Client: The target is phage major tail protein 2 from Bacillota, possibly just one domain of it. The site is mainly a strand and its neighbouring loops.

Target sequence: MANAYIGVYKGSLTLGGTDGTRVFEGDGTAAISITLNATNNEVSAPIKLALRCANTPVPYQTVGNTTVSLTGTTASKWKLILKNSDTAPTQAEIDAVTYNNSLTISTVVGTTNYIFWAVAKATSDETPQNDTSVDISVSSTIEAV

Starting minibinder: SPESAIVPFKLGNITLGLRFRSEEGLERFLEALEALRRARRAGEPPPDSELFRIYAEGVENIPDEELERLIENARRALREMRRARQ

Predicted starting complex, target first:
């Protein structure tokens, strides 16, 4: 997959940075994955993610809304949390979000990290070691800056 | 920008619209795409040109089917942009 235009990043991420590892593999590799203990209805620690546009050879920025969507058989077990901050969402912030498989970013995203978060849950009615994985899709309009 | 056009295409898990604010920019994008198609048909590597690097490097590895669809979409967008100027 080409690294141009727009991407989602994971790993060691800084608000406003250009760090992290791009997750748009699309070839059978899940963008994010975690194993959770279903017996205890375990909820993952918040997973930090970033959205940003390419800077080279030409910088881009988003036009209008961008939709980030989760796909896969476990997508309904995930929350996407709109919090553009290096500070992880609090439990109260996590609890305020319903389980969903998409998120809308309504601000302009340019060539530096826009931070958002993901949390997954296993429930006791699943197998005890439940690998919870999803891929990420992005829908956006962009223009050169 | 009252005279802009959006060229839709898909890059794997990314559904994208490229917005062009001028006919010239869209014309250059289309020219770069057509250069890529010519290179592929000739069994040559992607173009090594400023035009291609600036406008189309991001799509240099898309499948041939997607490249044809992208060229069609860019041509349609250019026609609509020209029609809107009348």
């Amino acid at each position: 997959m080409a690294n141009a235009y727009i991407g989602v990043y994971k790993g060691s991420l800084t608000l406003g940075g250009t760090d992290g590892t791009r997750v748009f593999e699309g070839d059978g590799t899940a963008a994010i994955s975690i194993t959770l203990n279903a017996t205890n209805n375990e909820v993952s620690a918040p997973i930090k993610l970033a959205l940003r546009c390419a800077n080279t050879p030409v910088p881009y920025q988003t036009v209008g809304n961008t939709t980030v969507s989760l796909t896969g058989t476990t997508a309904s077990k995930w929350k996407l949390i709109l919090k553009n901050s290096d500070t992880a969402p609090t439990q109260a912030e996590i609890d305020a979000v319903t389980y969903n498989n998409s998120l809308t970013i309504s601000t302009v995203v340019g060539t530096t990290n826009y931070i958002f978060w993901a949390v997954a849950k296993a429930t006791s009615d699943e197998t005890p070691q439940n690998d919870t994985s999803v891929d990420i899709s992005v829908s956006s309009t962009i223009e050169a800056v | 920008s009252p005279e802009s056009a959006i060229v839709p295409f898909k890059l794997g898990n990314i559904t994208l619209g490229l917005r062009f604010r001028s006919e010239e920019g869209l014309e250059r994008f289309l020219e770069a795409l057509e250069a890529l198609r010519r290179a592929r048909r000739a069994g040559e590597p992607p173009p090594d040109s400023e035009l291609f690097r600036i406008y189309a490097e991001g799509v240099e590895n898309i499948p041939d089917e997607e490249l044809e669809r992208l060229i069609e979409n860019a041509r349609r967008a250019l026609r609509e942009m020209r029609r809107a100027r009348q």

How do they meet?

Consultant: All structures and outcomes here are computed predictions, unconfirmed by experiment. Binder residues 13 to 19, mostly its second strand, form backbone hydrogen bonds with target Val138, Ser140 and Ile142. Hydrophobic binder side chains gather around target Tyr5, while binder Arg19 and Arg21 form salt bridges with target Glu143.

Client: Call the running best design the template, and compare each trial with it. What does the binder substitution Gly58→Met do?

Consultant: Predicted binding is about the same, so the template stays. This loop glycine only grazes target Ala4 and Tyr5. Methionine rests against target Tyr5, Ala54 and Pro57, but binder Ile6 loses target Thr141, perhaps cancelling the gain.

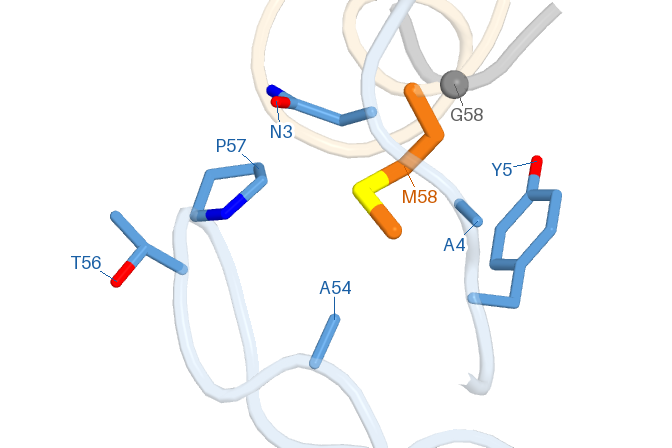
Gly58→Met near target Tyr5, Ala54 and Pro57, with the old side chain gray, the new one orange and target residues blue. Dashes in these pictures mark polar contacts in a single prediction; the text follows the consensus of the predictions, so the two can differ.

Client: And Asn13→Leu, in the loop before the second strand?

Consultant: It ranks far worse. Asparagine hydrogen-bonds to the backbone of target Ile136. Leucine reaches target Phe24, Thr71 and Asp135, but its side chain cannot make that bond, and the pose shifts. The polar link probably helps align the strand.

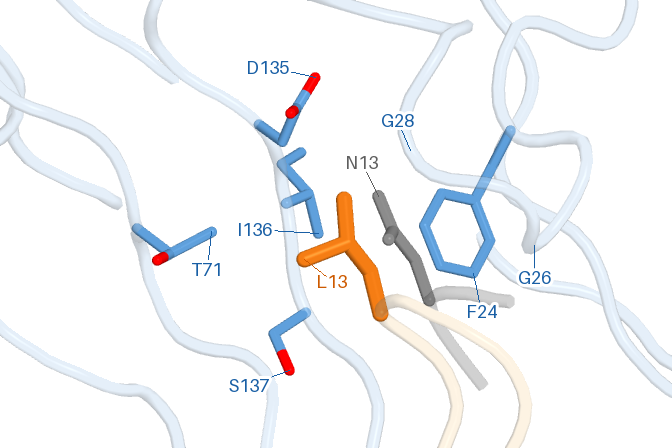
Asn13→Leu near target Phe24, Asp135 and Ile136.

Client: What about Leu11→Phe, Leu16→Asp and Gly58→Ser together?

Consultant: The modelled interface deteriorates sharply. Binder Leu16 lies against target Tyr5 and Ile142, whereas aspartate merely brushes target Ser140. Binder position 11 has no steady contact either way, and Ser58 meets target Tyr5. A charge in a hydrophobic patch is the likeliest cause, though it is not isolated.

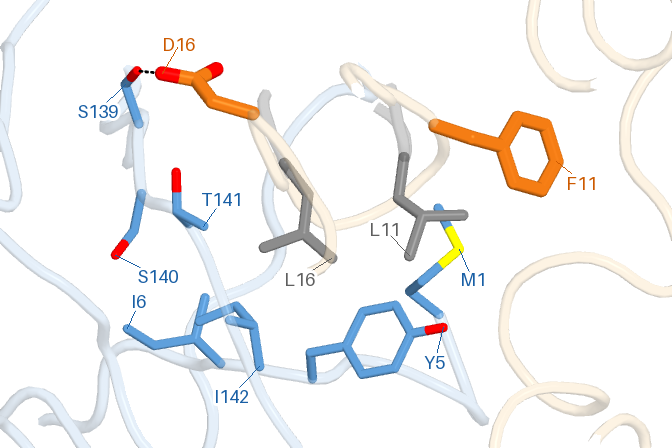
Leu16→Asp and Leu11→Phe with target Tyr5, Ser140 and Ile142.

Client: Suppose the second strand takes Leu16→Ile, Gly17→His and Leu18→Val.

Consultant: That comes out far behind in the prediction. Isoleucine adds target Ile6, and histidine keeps the backbone bonds while touching target Thr141. However, binder Ile6 loses that threonine, and the shorter valine no longer reaches target Tyr5. Crowding or lost reach could be responsible.

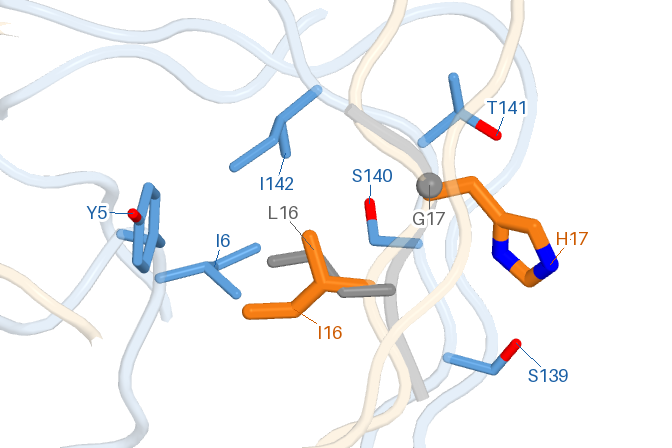
Leu16→Ile and Gly17→His with target Tyr5, Ile6 and Thr141.

Client: How do Asn13→Phe, Arg21→Glu and Ile54→Thr fare?

Consultant: They are predicted to weaken binding. Phenylalanine gives up the hydrogen bond to target Ile136, and glutamate replaces a salt bridge with a like charge beside target Glu143. Closer contact between the new threonine, on the binder's second helix, and target Val58 apparently cannot compensate.

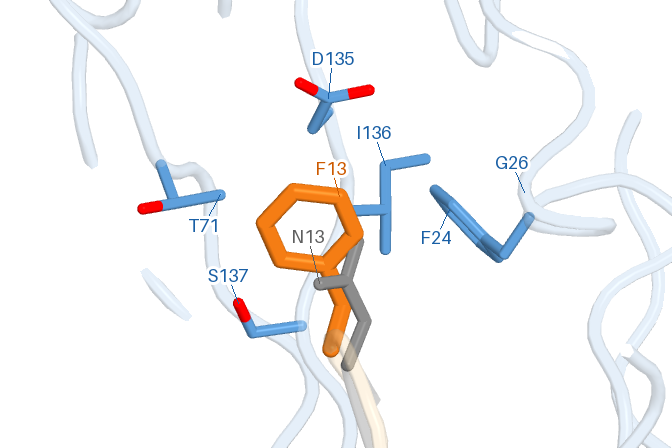
Asn13→Phe near target Phe24, Thr71 and Ile136.

Client: What does Leu18→Met do alone?

Consultant: It ranks better and becomes the template. Methionine keeps leucine's contacts with target Tyr5 and Ile142 and also reaches target Tyr60. Its longer, flexible chain seems to suit the space between these hydrophobic groups.

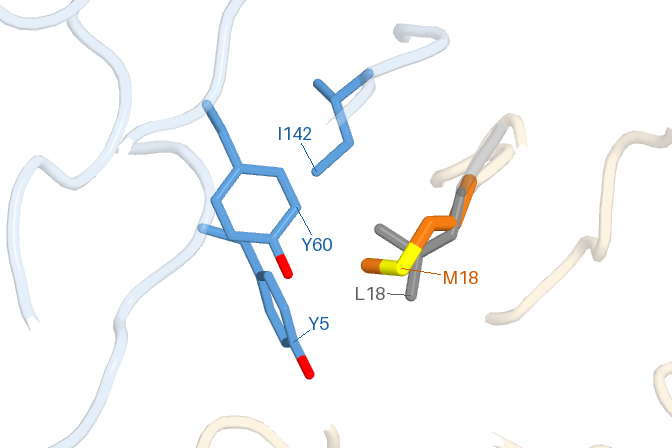
Leu18→Met among target Tyr5, Tyr60 and Ile142.

Client: And Met18→Leu with Arg53→Ala and Glu57→Pro?

Consultant: This variant is less likely to bind, by the model. Leucine gives up target Tyr60, undoing the previous gain, which may be explanation enough. Binder position 53 only skims target Pro57 either way. The new proline trades target Ala2 for target Pro57 and a backbone bond to target Tyr5.

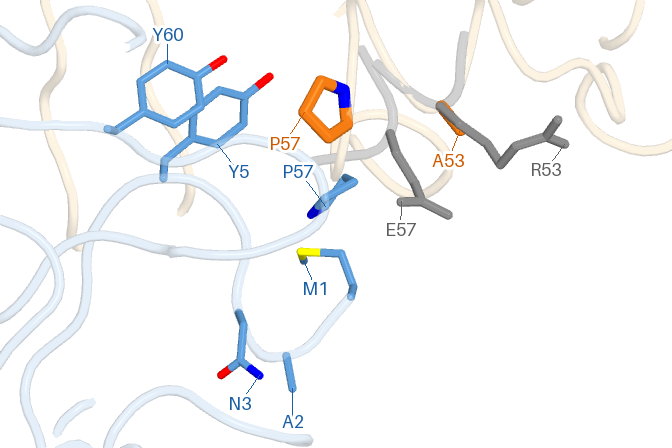
Glu57→Pro and Arg53→Ala with target Ala2, Tyr5 and Pro57.

Client: What happens with Ile6→Thr, Arg21→Tyr and Ala56→Thr?

Consultant: Binding is predicted to weaken greatly. On the binder's first strand, Thr6 hardly reaches target Thr141. Tyrosine hydrogen-bonds to target Glu143, but both salt bridges to that residue disappear, including binder Arg19's. Binder position 56 stays marginal, so the other two substitutions look more responsible.

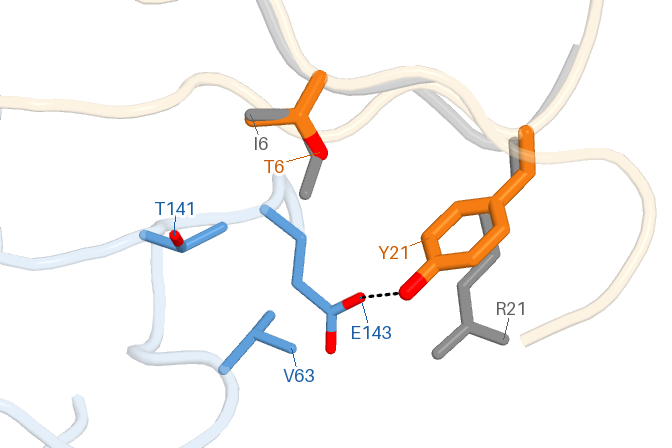
Arg21→Tyr and Ile6→Thr with target Val63, Thr141 and Glu143.

Client: Consider Thr15→Ser, Leu16→Phe and Met18→Ser.

Consultant: That trial ranks far worse, and the binder cannot be placed reliably, so its new contacts are unknown. In the template, binder Thr15 touches target Ser139, while Leu16 and Met18 cover target Tyr5 and Ile142. A small, polar serine at 18 would plausibly leave that patch underfilled.

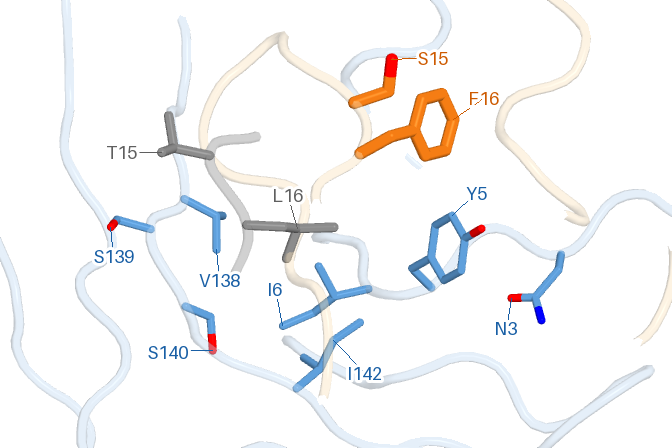
Thr15→Ser and Leu16→Phe laid onto the template's pose, near target Tyr5, Ser139 and Ile142.

Client: What if Thr15→Ser comes with Gly17→Ala and Met18→Phe?

Consultant: It falls far behind in the prediction. Strand pairing survives, serine still touches target Ser139, and alanine adds target Thr141. But phenylalanine misses target Tyr60, and binder Phe9 and Leu11 lose target Tyr5. A rigid ring may fit less well than methionine, although the effects cannot be separated.

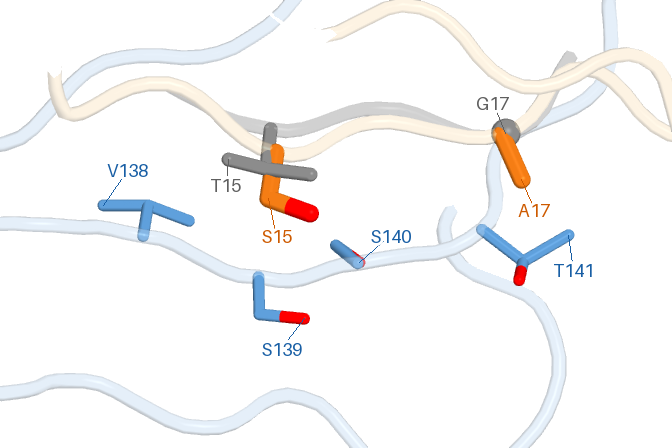
Thr15→Ser and Gly17→Ala along target Val138 to Thr141.

Client: And Arg19→Ala by itself?

Consultant: It is much less likely to bind, by the model. Arginine lies across target Val63 and Glu143 and forms a salt bridge with the latter. Alanine keeps only the backbone bond to target Ile142, so the loss could reflect charge, packing or both.

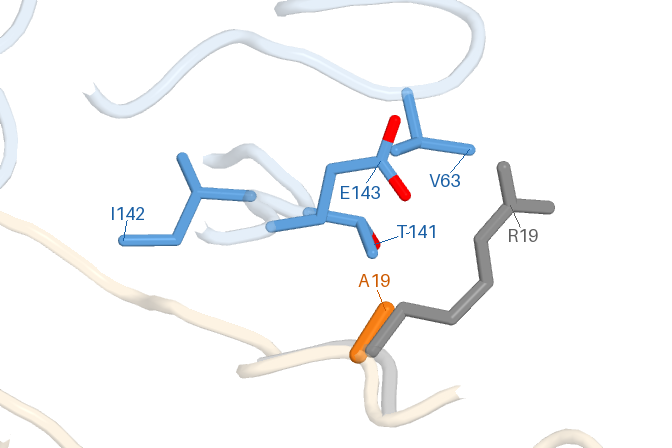
Arg19→Ala near target Val63, Ile142 and Glu143.

Client: What comes of Ile6→Ala, Phe29→Thr and Val59→Gln?

Consultant: The combination ranks far worse, with no dependable pose. In the template, binder Ile6 meets target Thr141, Val59 meets target Tyr5, and Phe29, in the binder's first helix, just grazes that tyrosine. Replacing these hydrophobic residues might disturb the interface or the binder's own fold.

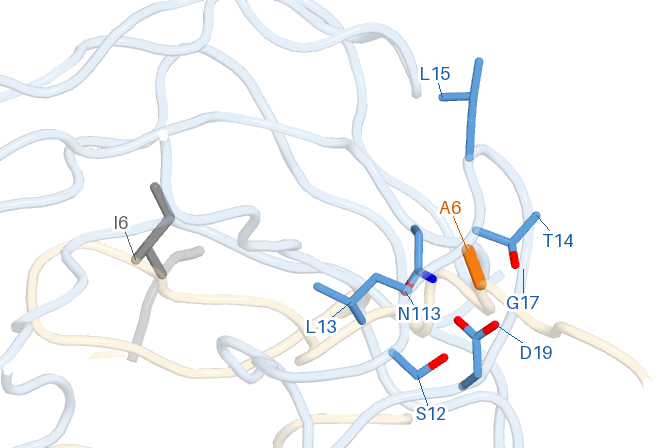
Ile6→Ala laid onto the template's pose, with target Ser12, Leu13, Thr14 and Leu15.

Client: How does Arg19→Phe fare?

Consultant: It ranks about level with the template, which is retained. Phenylalanine makes no salt bridge, yet covers target Val63, Thr141 and Glu143. Taken with the alanine result at this position, this suggests that a large side chain covering this surface can do without the charge.

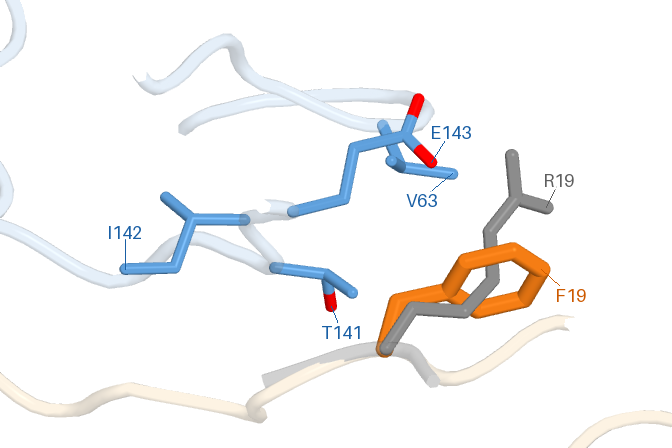
Arg19→Phe near target Val63, Thr141 and Glu143.

Client: Now Leu16→Tyr, Arg19→Tyr and Gly58→Phe?

Consultant: The prediction is essentially unchanged, and the template stays. Binder Tyr16 hydrogen-bonds to the backbone of target Tyr5 and Ile6, Tyr19 covers target Val63 and Glu143, and Phe58 settles against the target's N-terminal loop. Losses, including binder Leu11's contact with target Tyr5, may offset these gains.

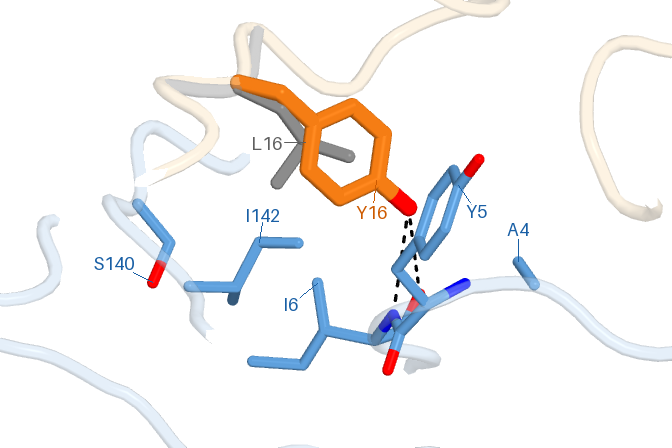
Leu16→Tyr near target Tyr5, Ile6 and Ile142.

Client: And Asn13→Ala, Leu16→Pro and Gly17→Lys?

Consultant: Predicted binding weakens severely, and no reliable pose emerges. All three sit in the segment that pairs with the target strand. Alanine cannot make asparagine's bond to target Ile136, proline tends to break strands, and lysine may crowd glycine's place.

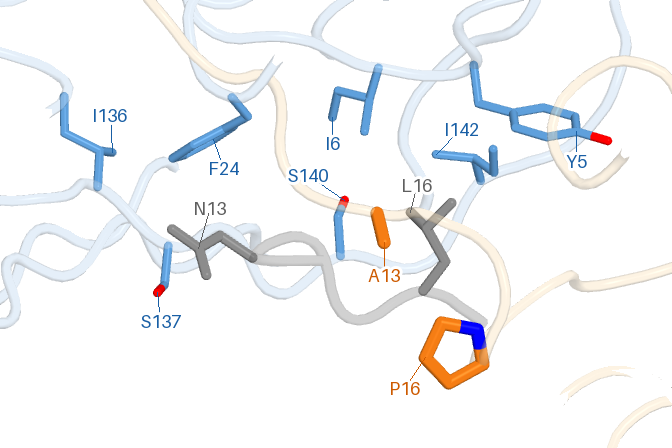
Asn13→Ala and Leu16→Pro laid onto the template's pose, near target Tyr5, Ile136 and Ile142.

Client: How about Ile14→Leu, Ile54→His and Glu60→Ala?

Consultant: The modelled interface improves, and all three enter the template. Binder Leu14 keeps target Ile6 and exchanges target Phe24 for Ala4 and Val138. Histidine touches target Val58 as isoleucine does, and binder position 60 has no steady contact. Hydrophobic repacking may help, but binder Leu16 loses target Tyr5 and Ile142, so the contacts do not fully explain the gain.

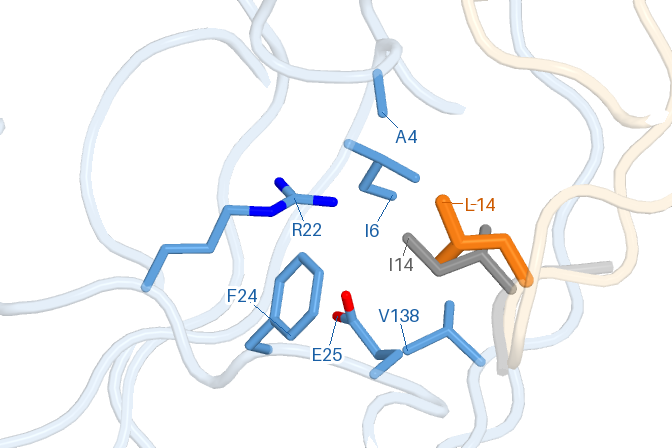
Ile14→Leu among target Ala4, Ile6, Phe24 and Val138.

Client: Which design is best overall?

Consultant: The one carrying Ile14→Leu, Leu18→Met, Ile54→His and Glu60→Ala. It ranks far better than the start, with a confidently predicted interface.

Final sequence: SPESAIVPFKLGNLTLGMRFRSEEGLERFLEALEALRRARRAGEPPPDSELFRHYAEGVANIPDEELERLIENARRALREMRRARQ

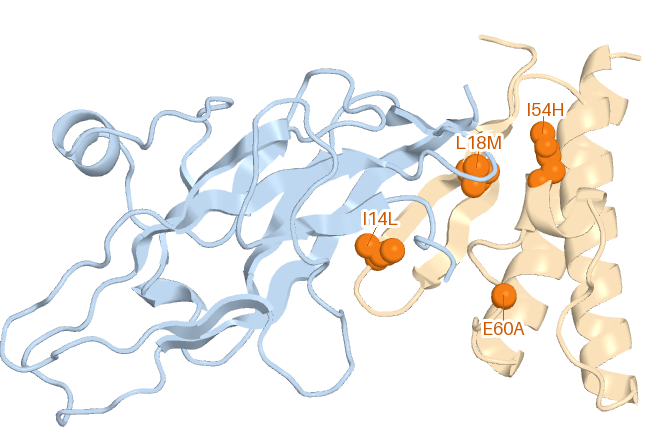
The final complex, with the target pale blue, the binder pale orange and the changed side chains as orange spheres.

Client: So what does this target want from a binder?

Consultant: The predictions favor a strand paired with target Val138 to Ile142, with binder Asn13 bonding to target Ile136. They favor hydrophobic residues at binder positions 14 and 16, a flexible Met18 reaching target Tyr5, Tyr60 and Ile142, and arginine or an aromatic ring at 19. Keeping binder Ile6, Gly17 and Arg21 looks prudent, though that rests on combined substitutions. They disfavor bulky hydrophobes at 13, alanine at 19 and, less certainly, proline in the strand or acids at 16 and 21.